Biochemist: The target is the bacterial UPF0102 protein A2Z77_06675, with this sequence: MNRQEVGKLGEKLAQKFLKKRGYRIRETGFRCRHGEIDIIAQKKDCLVFVEVRTKSNLNFGTPEESITQAKKEKLIASALTYTTTHQDLPSLWRIDVVAIELDDKGKTKRIELIENAVEQVSRSDC

The starting minibinder is: NEALIKRLKKLAQAYNMFQEFVVSTKEKLVRLKAMEKRLEERVRETGSEEDIQRLEDTREWIEDSKMSIIYLKEDRELILTLYKEVYAEYMAQ

Structure prediction before any mutation:
Amino acid sequence: MNRQEVGKLGEKLAQKFLKKRGYRIRETGFRCRHGEIDIIAQKKDCLVFVEVRTKSNLNFGTPEESITQAKKEKLIASALTYTTTHQDLPSLWRIDVVAIELDDKGKTKRIELIENAVEQVSRSDC
Amino acid sequence: NEALIKRLKKLAQAYNMFQEFVVSTKEKLVRLKAMEKRLEERVRETGSEEDIQRLEDTREWIEDSKMSIIYLKEDRELILTLYKEVYAEYMAQ
């Protein structure tokens, strides 16, 4: 499976995983000038911006270790763009990470949800 | 009403956060330009492919930071425009 196929599979797995955990998917693949947000969801009264990180056994590192400060800043700017240009949103928001590890056959070894994964918004009361 | 007041507060907070990002990105740009100067000296001294690649990466980060500042300022101004519109709606009630 190539990198694009791994990424697409990871995003589909994350949506299914989040739905089972009480998230309602509002939008996927939101793009703005600052970057892209993989999944925009809602859980109770919280708007949740989700970054999906997917790794396979053929790649080095873990899915949760690779968010740079630059990527965190782009995620926050993209979330602010969304919240200021849309209506009917919960008043509180956060950024979560769904970390997915696949084996070399594309089977899921692990899915982990890391709530409030971006420190600059970790004091949200979601 | 309360919904409009909550929206005004959120827009003000977003304005302030975009402004903070403008300032921090300008500070990062200063550090990147200083790094560029050091790498230019190293490339002149060593000619190594590693230093050349690091210089090219640094120059790309400089351009990305310049573009980010432009976009952040534009979004800050759009938020201000939206704030004025919501404020006018609030005052019309």

Structural biologist: Every structure and outcome here is a model's prediction, not an experimental result.

Biochemist: Does the mutant with Leu11→Ile and Leu82→Lys still hold onto the target as well as the starting design?

Structural biologist: No, it is predicted to hold on less well. Leu11, in the binder's first helix, rests against target Thr84, while Leu82, in the second, only grazes it. The mutant has no reliably modelled position on the target, and neither replacement can be blamed alone. The starting design remains the parent, meaning the best so far and the basis for the next mutant.

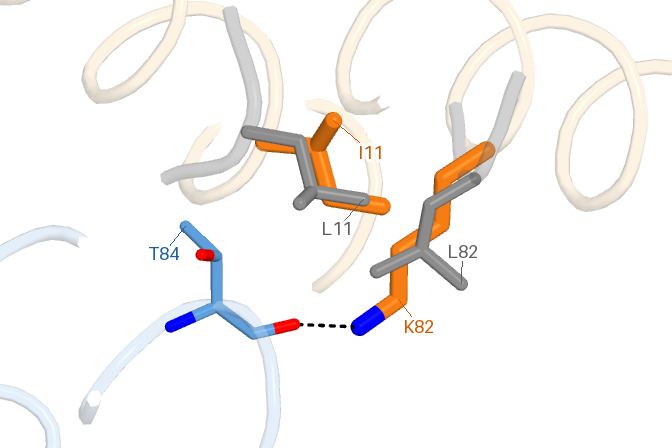
Leu11→Ile and Leu82→Lys beside target Thr84, with old side chains in gray, new ones in orange and target residues in blue. These views use one predicted model apiece and draw its polar contacts as dashes; the text counts only contacts that most of the models share.

Biochemist: How does binding shift, if at all, with Ala14→Trp?

Structural biologist: The prediction shifts downward, so alanine stays. From the first helix, Ala14 lightly brushes target Leu80 and Thr84. Tryptophan may be too bulky for that space, though the mutant's placement is too uncertain to show a clash.

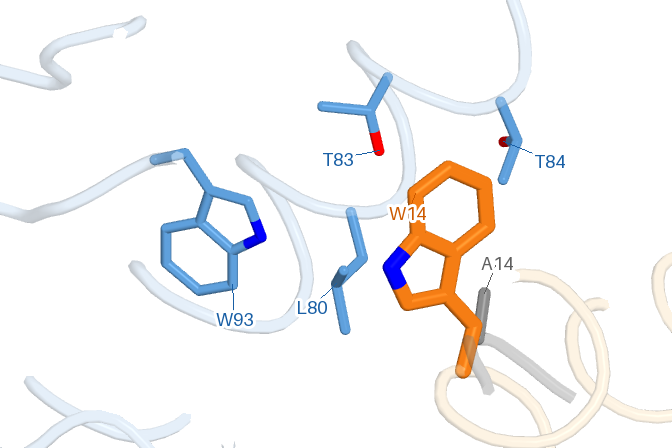
Ala14→Trp with target Leu80, Thr83, Thr84 and Trp93.

Biochemist: True or false: Leu72→Asp strengthens binding.

Structural biologist: False; predicted binding gets weaker, and the parent keeps leucine. Leu72, in the second helix, lies against His34 in a target loop. A short, charged aspartate is probably a poorer cover for that ring, but the model gives no dependable arrangement for this complex.

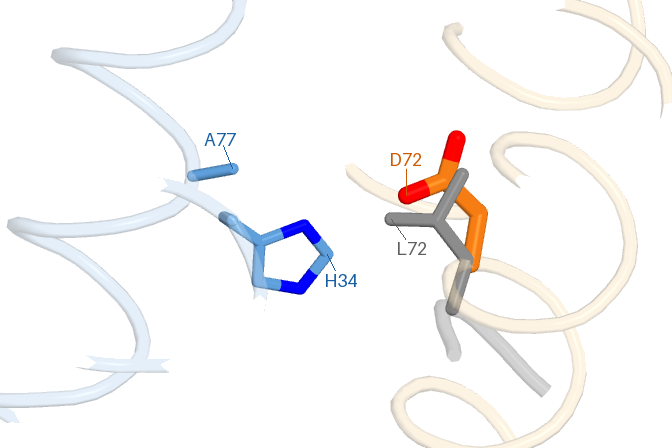
Leu72→Asp with target His34 and Ala77.

Biochemist: Would Phe21→Leu make the binder better?

Structural biologist: Probably, yes, and by a large margin, so this mutant becomes the parent. Phe21, in the first helix, meets Ile76 and Ala77 on the target's helix. Leucine keeps those contacts and also reaches Glu73. Elsewhere, binder Met17 now touches target Trp93, binder Ser24 hydrogen-bonds to Glu73, and the backbone of binder Tyr71 hydrogen-bonds to target Arg33. Trading a rigid ring for a smaller hydrophobic group may let the surfaces settle together.

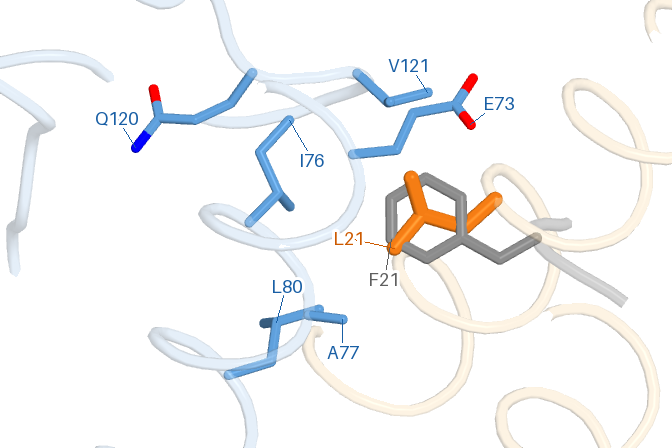
Phe21→Leu with target Glu73, Ile76, Ala77 and Leu80.

Biochemist: How would binding shift if the binder took on Phe18→Gln?

Structural biologist: It is predicted to weaken, so phenylalanine stays. Phe18, in the first helix, covers target Ala77 and Leu80, whereas glutamine retains only Leu80. A polar amide plausibly suits this nonpolar patch less well.

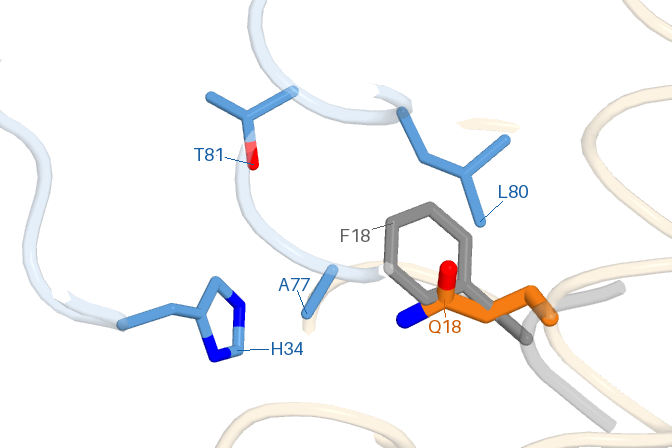
Phe18→Gln with target His34, Ala77, Leu80 and Thr81.

Biochemist: Does the Ile79→Ala mutant hold on as well as the parent?

Structural biologist: Yes, and even better in the prediction, making it the new parent. Ile79, in the second helix, presses against target Thr84, which alanine hardly reaches. Binder Lys10 gains a hydrogen bond to the backbone of target Pro90, while the recently formed bonds from binder Ser24 and Tyr71 disappear. Less bulk may ease the fit, but the contacts don't clearly explain the gain.

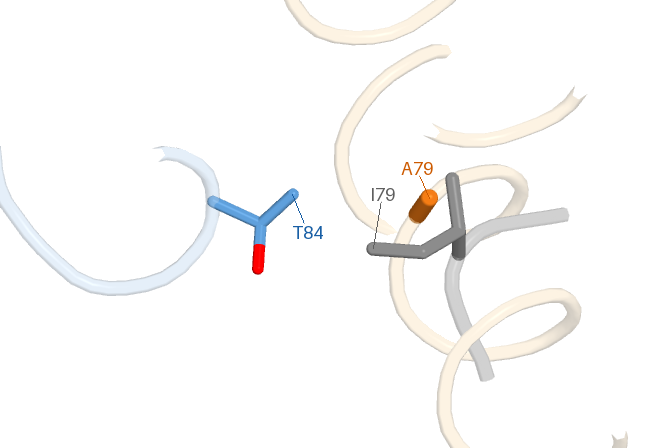
Ile79→Ala beside target Thr84.

Biochemist: Can you tell me whether binding shifts with Leu11→Gln?

Structural biologist: It shifts downward in the model, so leucine is retained. Leu11 sits against target Thr84, and glutamine only skims it. Binder Lys10 switches its hydrogen bonding from the target backbone at Pro90 to that at Thr83 and His86, and binder Ser24 regains its bond to target Glu73. Those changes apparently don't make up for leucine's nonpolar contact.

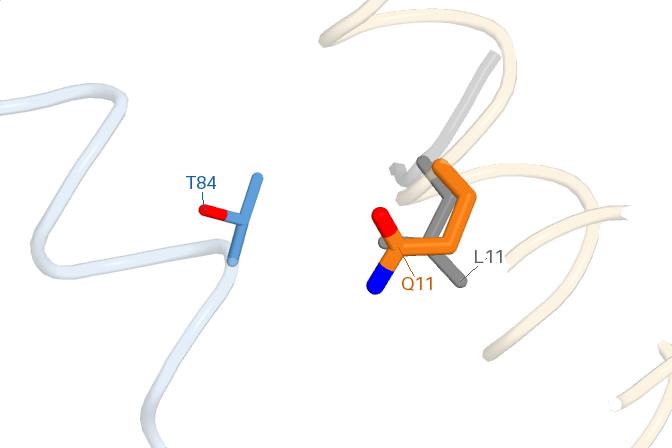
Leu11→Gln beside target Thr84.

Biochemist: True or false: Lys28→Arg strengthens binding.

Structural biologist: True, predicted binding improves, and this becomes the parent. Lys28, in the first helix, forms a salt bridge with target Glu73. Arginine preserves it and also leans on target Ala70, while the bond from binder Ser24 to Glu73 returns. Its longer side chain and broad guanidinium group seem to provide charge pairing and surface contact together.

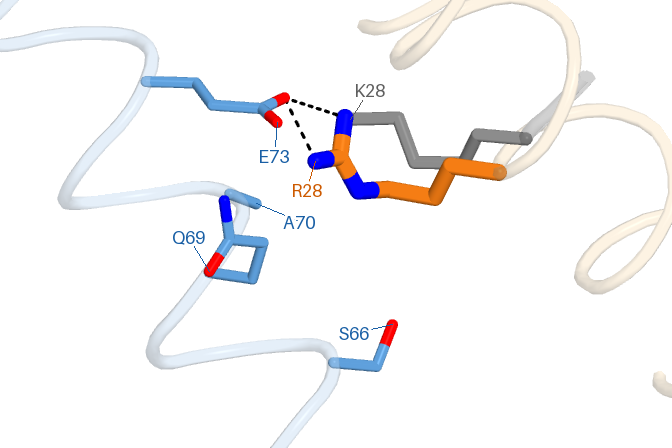
Lys28→Arg with target Ser66, Gln69, Ala70 and Glu73.

Biochemist: What would happen to binding with Arg28→Met?

Structural biologist: It is expected to weaken, so arginine stays. Methionine touches target Ser66 and Ala70 but cannot form the salt bridge with Glu73. Binder Leu32 gains contact with Ser66, and binder Met35 with target Glu64 and Ile67, while binder Leu11 leaves target Thr84. The added packing appears to be a poor trade for the charge pair.

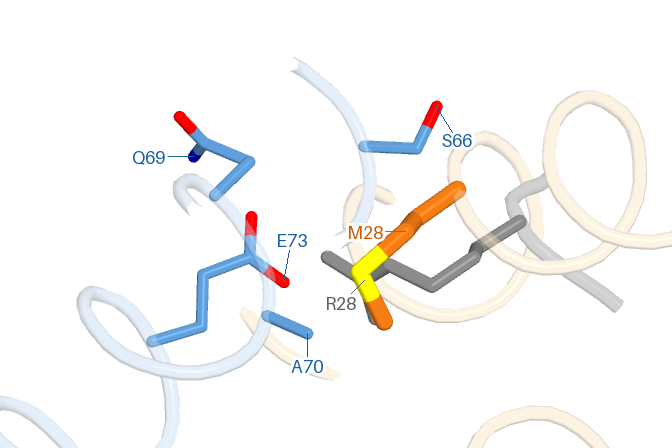
Arg28→Met with target Ser66, Gln69, Ala70 and Glu73.

Biochemist: Would Glu74→Ile make the binder better?

Structural biologist: Probably not; it looks about the same, and the parent stands. Glu74, in the second helix, makes a salt bridge with target Arg33, which isoleucine scarcely contacts. However, binder Asp75 now nestles against Arg33, and binder Phe18 regains contact with target Ala77. Either these compensate or that bridge contributes little.

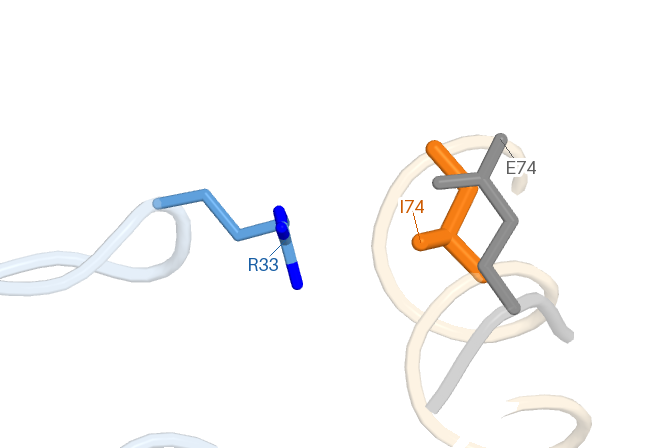
Glu74→Ile beside target Arg33.

Biochemist: Does the Tyr71→Glu mutant still hold on as well as the parent?

Structural biologist: Yes, about as well in the prediction, so the replacement isn't carried forward. Tyr71, in the second helix, lies alongside target Arg33. Glutamate does too, and adds a hydrogen bond through its own backbone. The ring seems dispensable, and a negative charge here brings no evident advantage.

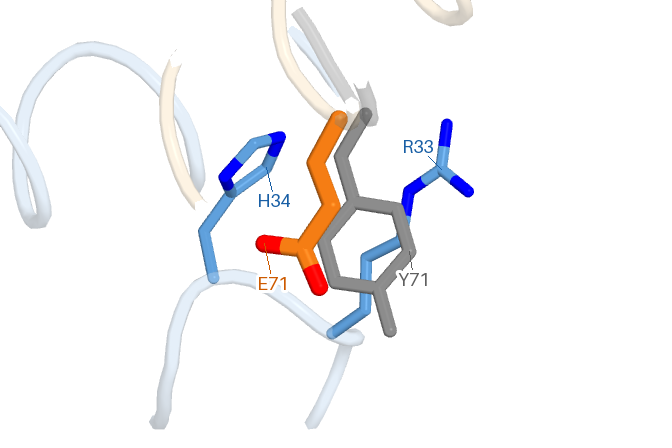
Tyr71→Glu with target Arg33 and His34.

Biochemist: How does binding shift, if at all, with Met17→Trp?

Structural biologist: Predicted binding hardly shifts, so methionine stays. Met17, in the first helix, contacts target Leu80 and Trp93. Tryptophan keeps Leu80 but exchanges Trp93 for target Ile76, Gln120 and Val121. There appears to be room for a larger hydrophobic group, without any reward for it.

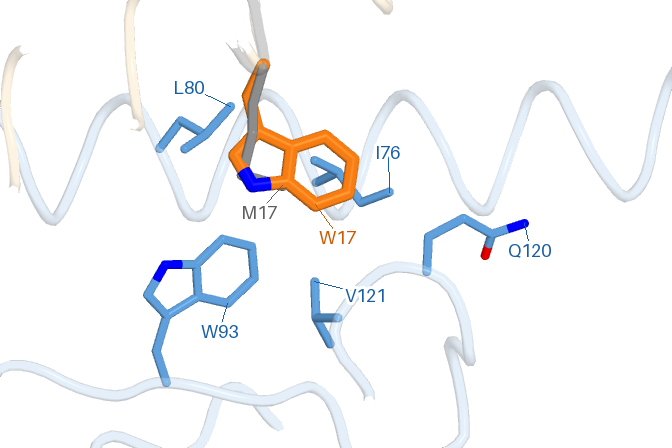
Met17→Trp with target Ile76, Leu80, Trp93, Gln120 and Val121.

Biochemist: True or false: Leu21→Arg strengthens binding.

Structural biologist: False; predicted binding gets far weaker, and leucine remains. Leu21 fits against target Glu73, Ile76 and Ala77. Arginine swaps Ala77 for Leu80 and adds a salt bridge with Glu73. Binder Arg28 and Trp61 pick up target Gln69 and Ala70, respectively, while binder Leu11 loses target Thr84. Putting a long, charged side chain in a largely nonpolar spot probably costs more than the bridge repays.

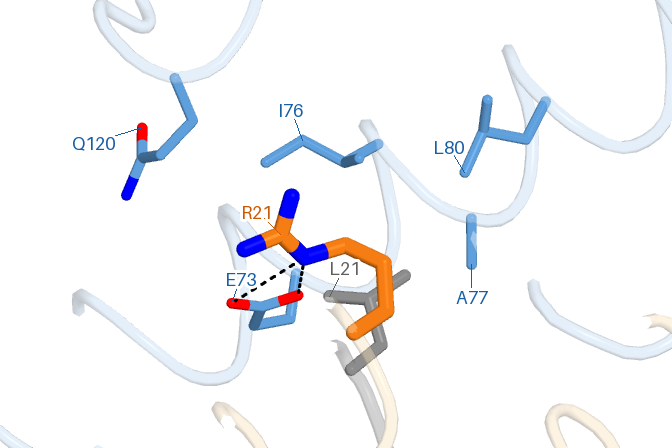
Leu21→Arg with target Glu73, Ile76, Ala77 and Leu80.

Biochemist: Would Leu21→Lys together with Arg28→Gly make the binder better?

Structural biologist: Probably not; it looks far worse, and neither is kept. Lysine at 21 also pairs with target Glu73 and touches Ile76 and Leu80, giving up Ala77. Glycine loses Arg28's contact with target Ala70 and its bridge to Glu73. Binder Phe18 takes over from Leu11 against target Thr84, and binder Trp61 reaches target Ala70 and Lys71. Both replacements could hurt, but their effects can't be separated.

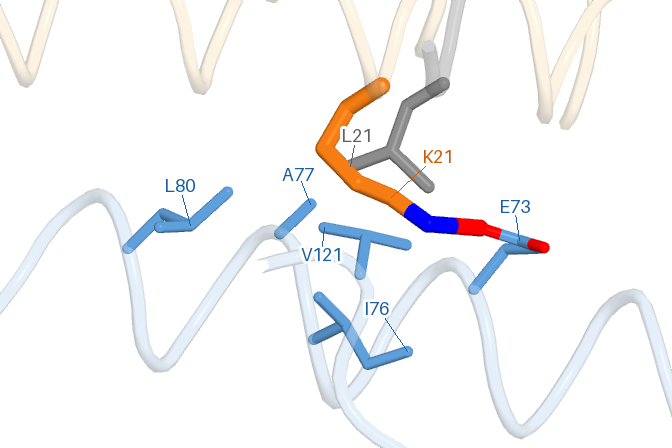
Leu21→Lys with target Glu73, Ile76, Ala77 and Leu80.

Biochemist: How would binding shift if the binder took on Phe18→Val?

Structural biologist: It is predicted to stay about level, so the parent is unchanged. In this parent Phe18 rests only on target Leu80, which valine just brushes. Since valine is tolerated and glutamine fares worse in an earlier parent, nonpolar character may matter more here than size.

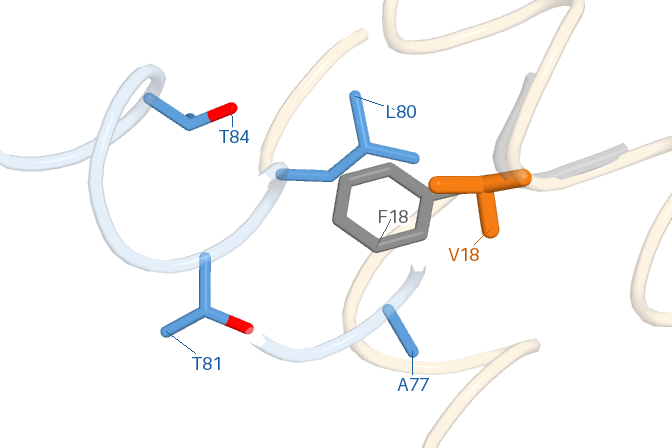
Phe18→Val with target Ala77, Leu80, Thr81 and Thr84.

Biochemist: Does the mutant with Arg7→Tyr and Ala14→Asn hold on as well as the parent?

Structural biologist: Yes, it is predicted to hold on better, and it becomes the parent. Arg7, in the first helix, only grazes target Thr84 and Gln87; tyrosine hydrogen-bonds to the Thr84 backbone and lies against Gln87. Where Ala14 makes glancing contact, asparagine tucks against target Leu80 and hydrogen-bonds to its backbone and to Thr83 and Thr84.

Binder Lys6 also bonds to the target backbone at Leu89 and touches Ser91, and binder Lys10 bonds to the Ser91 backbone, although binder Leu21 loses target Ile76. The new polar network plausibly explains the gain, but neither replacement can take sole credit.

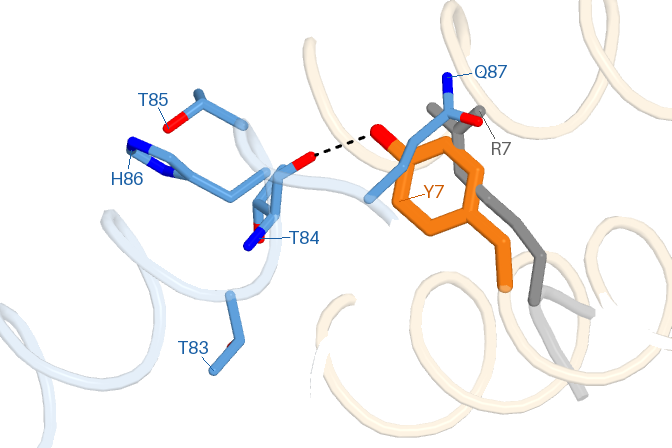
Arg7→Tyr with target Thr83, Thr84, Thr85, His86 and Gln87.

Biochemist: Can you tell me whether binding shifts with Asn14→Thr?

Structural biologist: Computed binding shifts downward, so asparagine stays. Threonine loses the hydrogen bonds to target Leu80, Thr83 and Thr84, leaving a faint touch on Thr84. Binder Lys6 and Tyr7 also lose their bonds to the target backbone, though binder Lys10, Phe18 and Tyr71 gain contacts. Polarity alone seems insufficient: asparagine's amide reaches farther than threonine's hydroxyl and offers separate donor and acceptor groups.

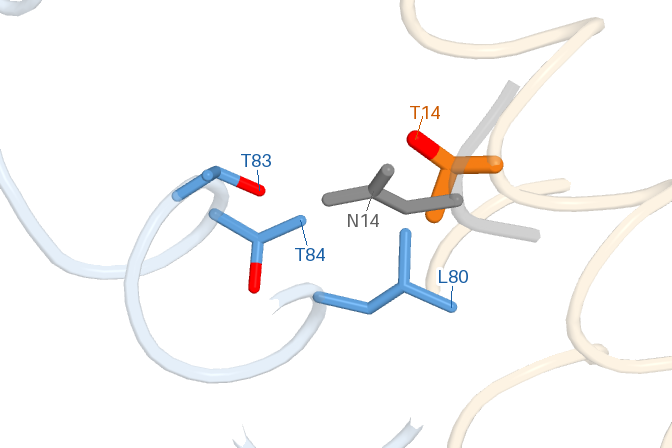
Asn14→Thr with target Leu80, Thr83 and Thr84.

Biochemist: True or false: Asp75→Leu strengthens binding.

Structural biologist: False; modelled binding gets weaker, and aspartate is retained. Asp75, in the second helix, makes a salt bridge with target Arg33 and a hydrogen bond to His34. Leucine's side chain can do neither and settles on target Thr81. Binder Asn14 also loses its bond to the target's Leu80 backbone, and binder Trp61 leaves target Lys74. New contacts from binder Lys10, Leu21 and Tyr71 apparently can't replace the polar link to that loop.

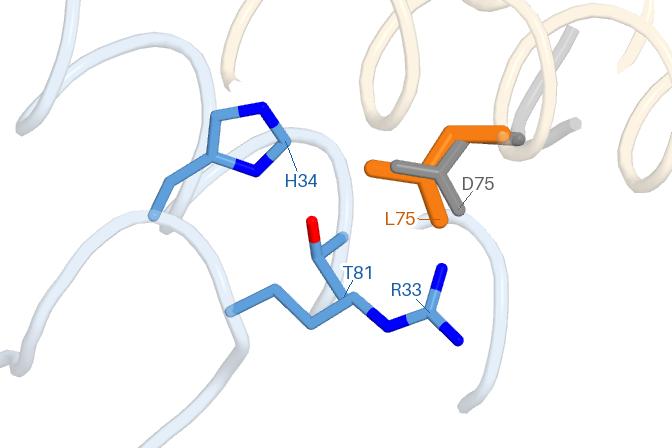
Asp75→Leu with target Arg33, His34 and Thr81.

Biochemist: Which design comes out best overall?

Structural biologist: The one carrying Arg7→Tyr, Ala14→Asn, Phe21→Leu, Lys28→Arg and Ile79→Ala. It is predicted to be far better than the start, with a confidently modelled interface. Its sequence is: NEALIKYLKKLAQNYNMFQELVVSTKERLVRLKAMEKRLEERVRETGSEEDIQRLEDTREWIEDSKMSIIYLKEDRELALTLYKEVYAEYMAQ

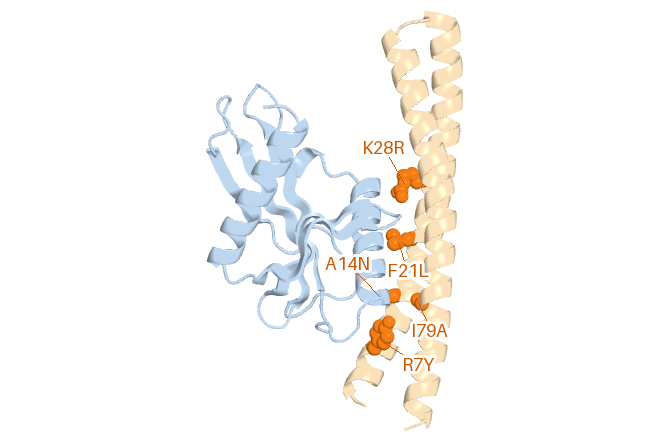
The whole final complex, with the target in pale blue, the binder in pale orange and side chains that differ from the start as orange spheres.

Biochemist: So what does this target want from a binder?

Structural biologist: The predictions favor a nonpolar strip on the binder's first helix, facing target Ala77, Leu80 and Thr84. That means leucine at binder positions 11 and 21, with more freedom at 17, where methionine or tryptophan serves, and at 18, where phenylalanine or valine does.

They also favor well-placed polar groups. Binder Asn14, accompanied by Tyr7, hydrogen-bonds around the end of the target helix, while binder Lys6 and Lys10 engage the following loop. Binder Arg28 and Ser24 meet target Glu73. On the second helix, Leu72 and Asp75 engage the target's Arg33 and His34 loop, and alanine is preferred to isoleucine at 79. Binder positions 71 and 74 look more forgiving. Binder Trp61 and Asp64 contact target Lys74, though no mutant tests them.

The predictions argue against a positive charge or phenylalanine at binder position 21, glutamine at 11 or 18, tryptophan or threonine at 14, aspartate at 72, and trading the charge at 28 or 75 for a hydrophobic side chain.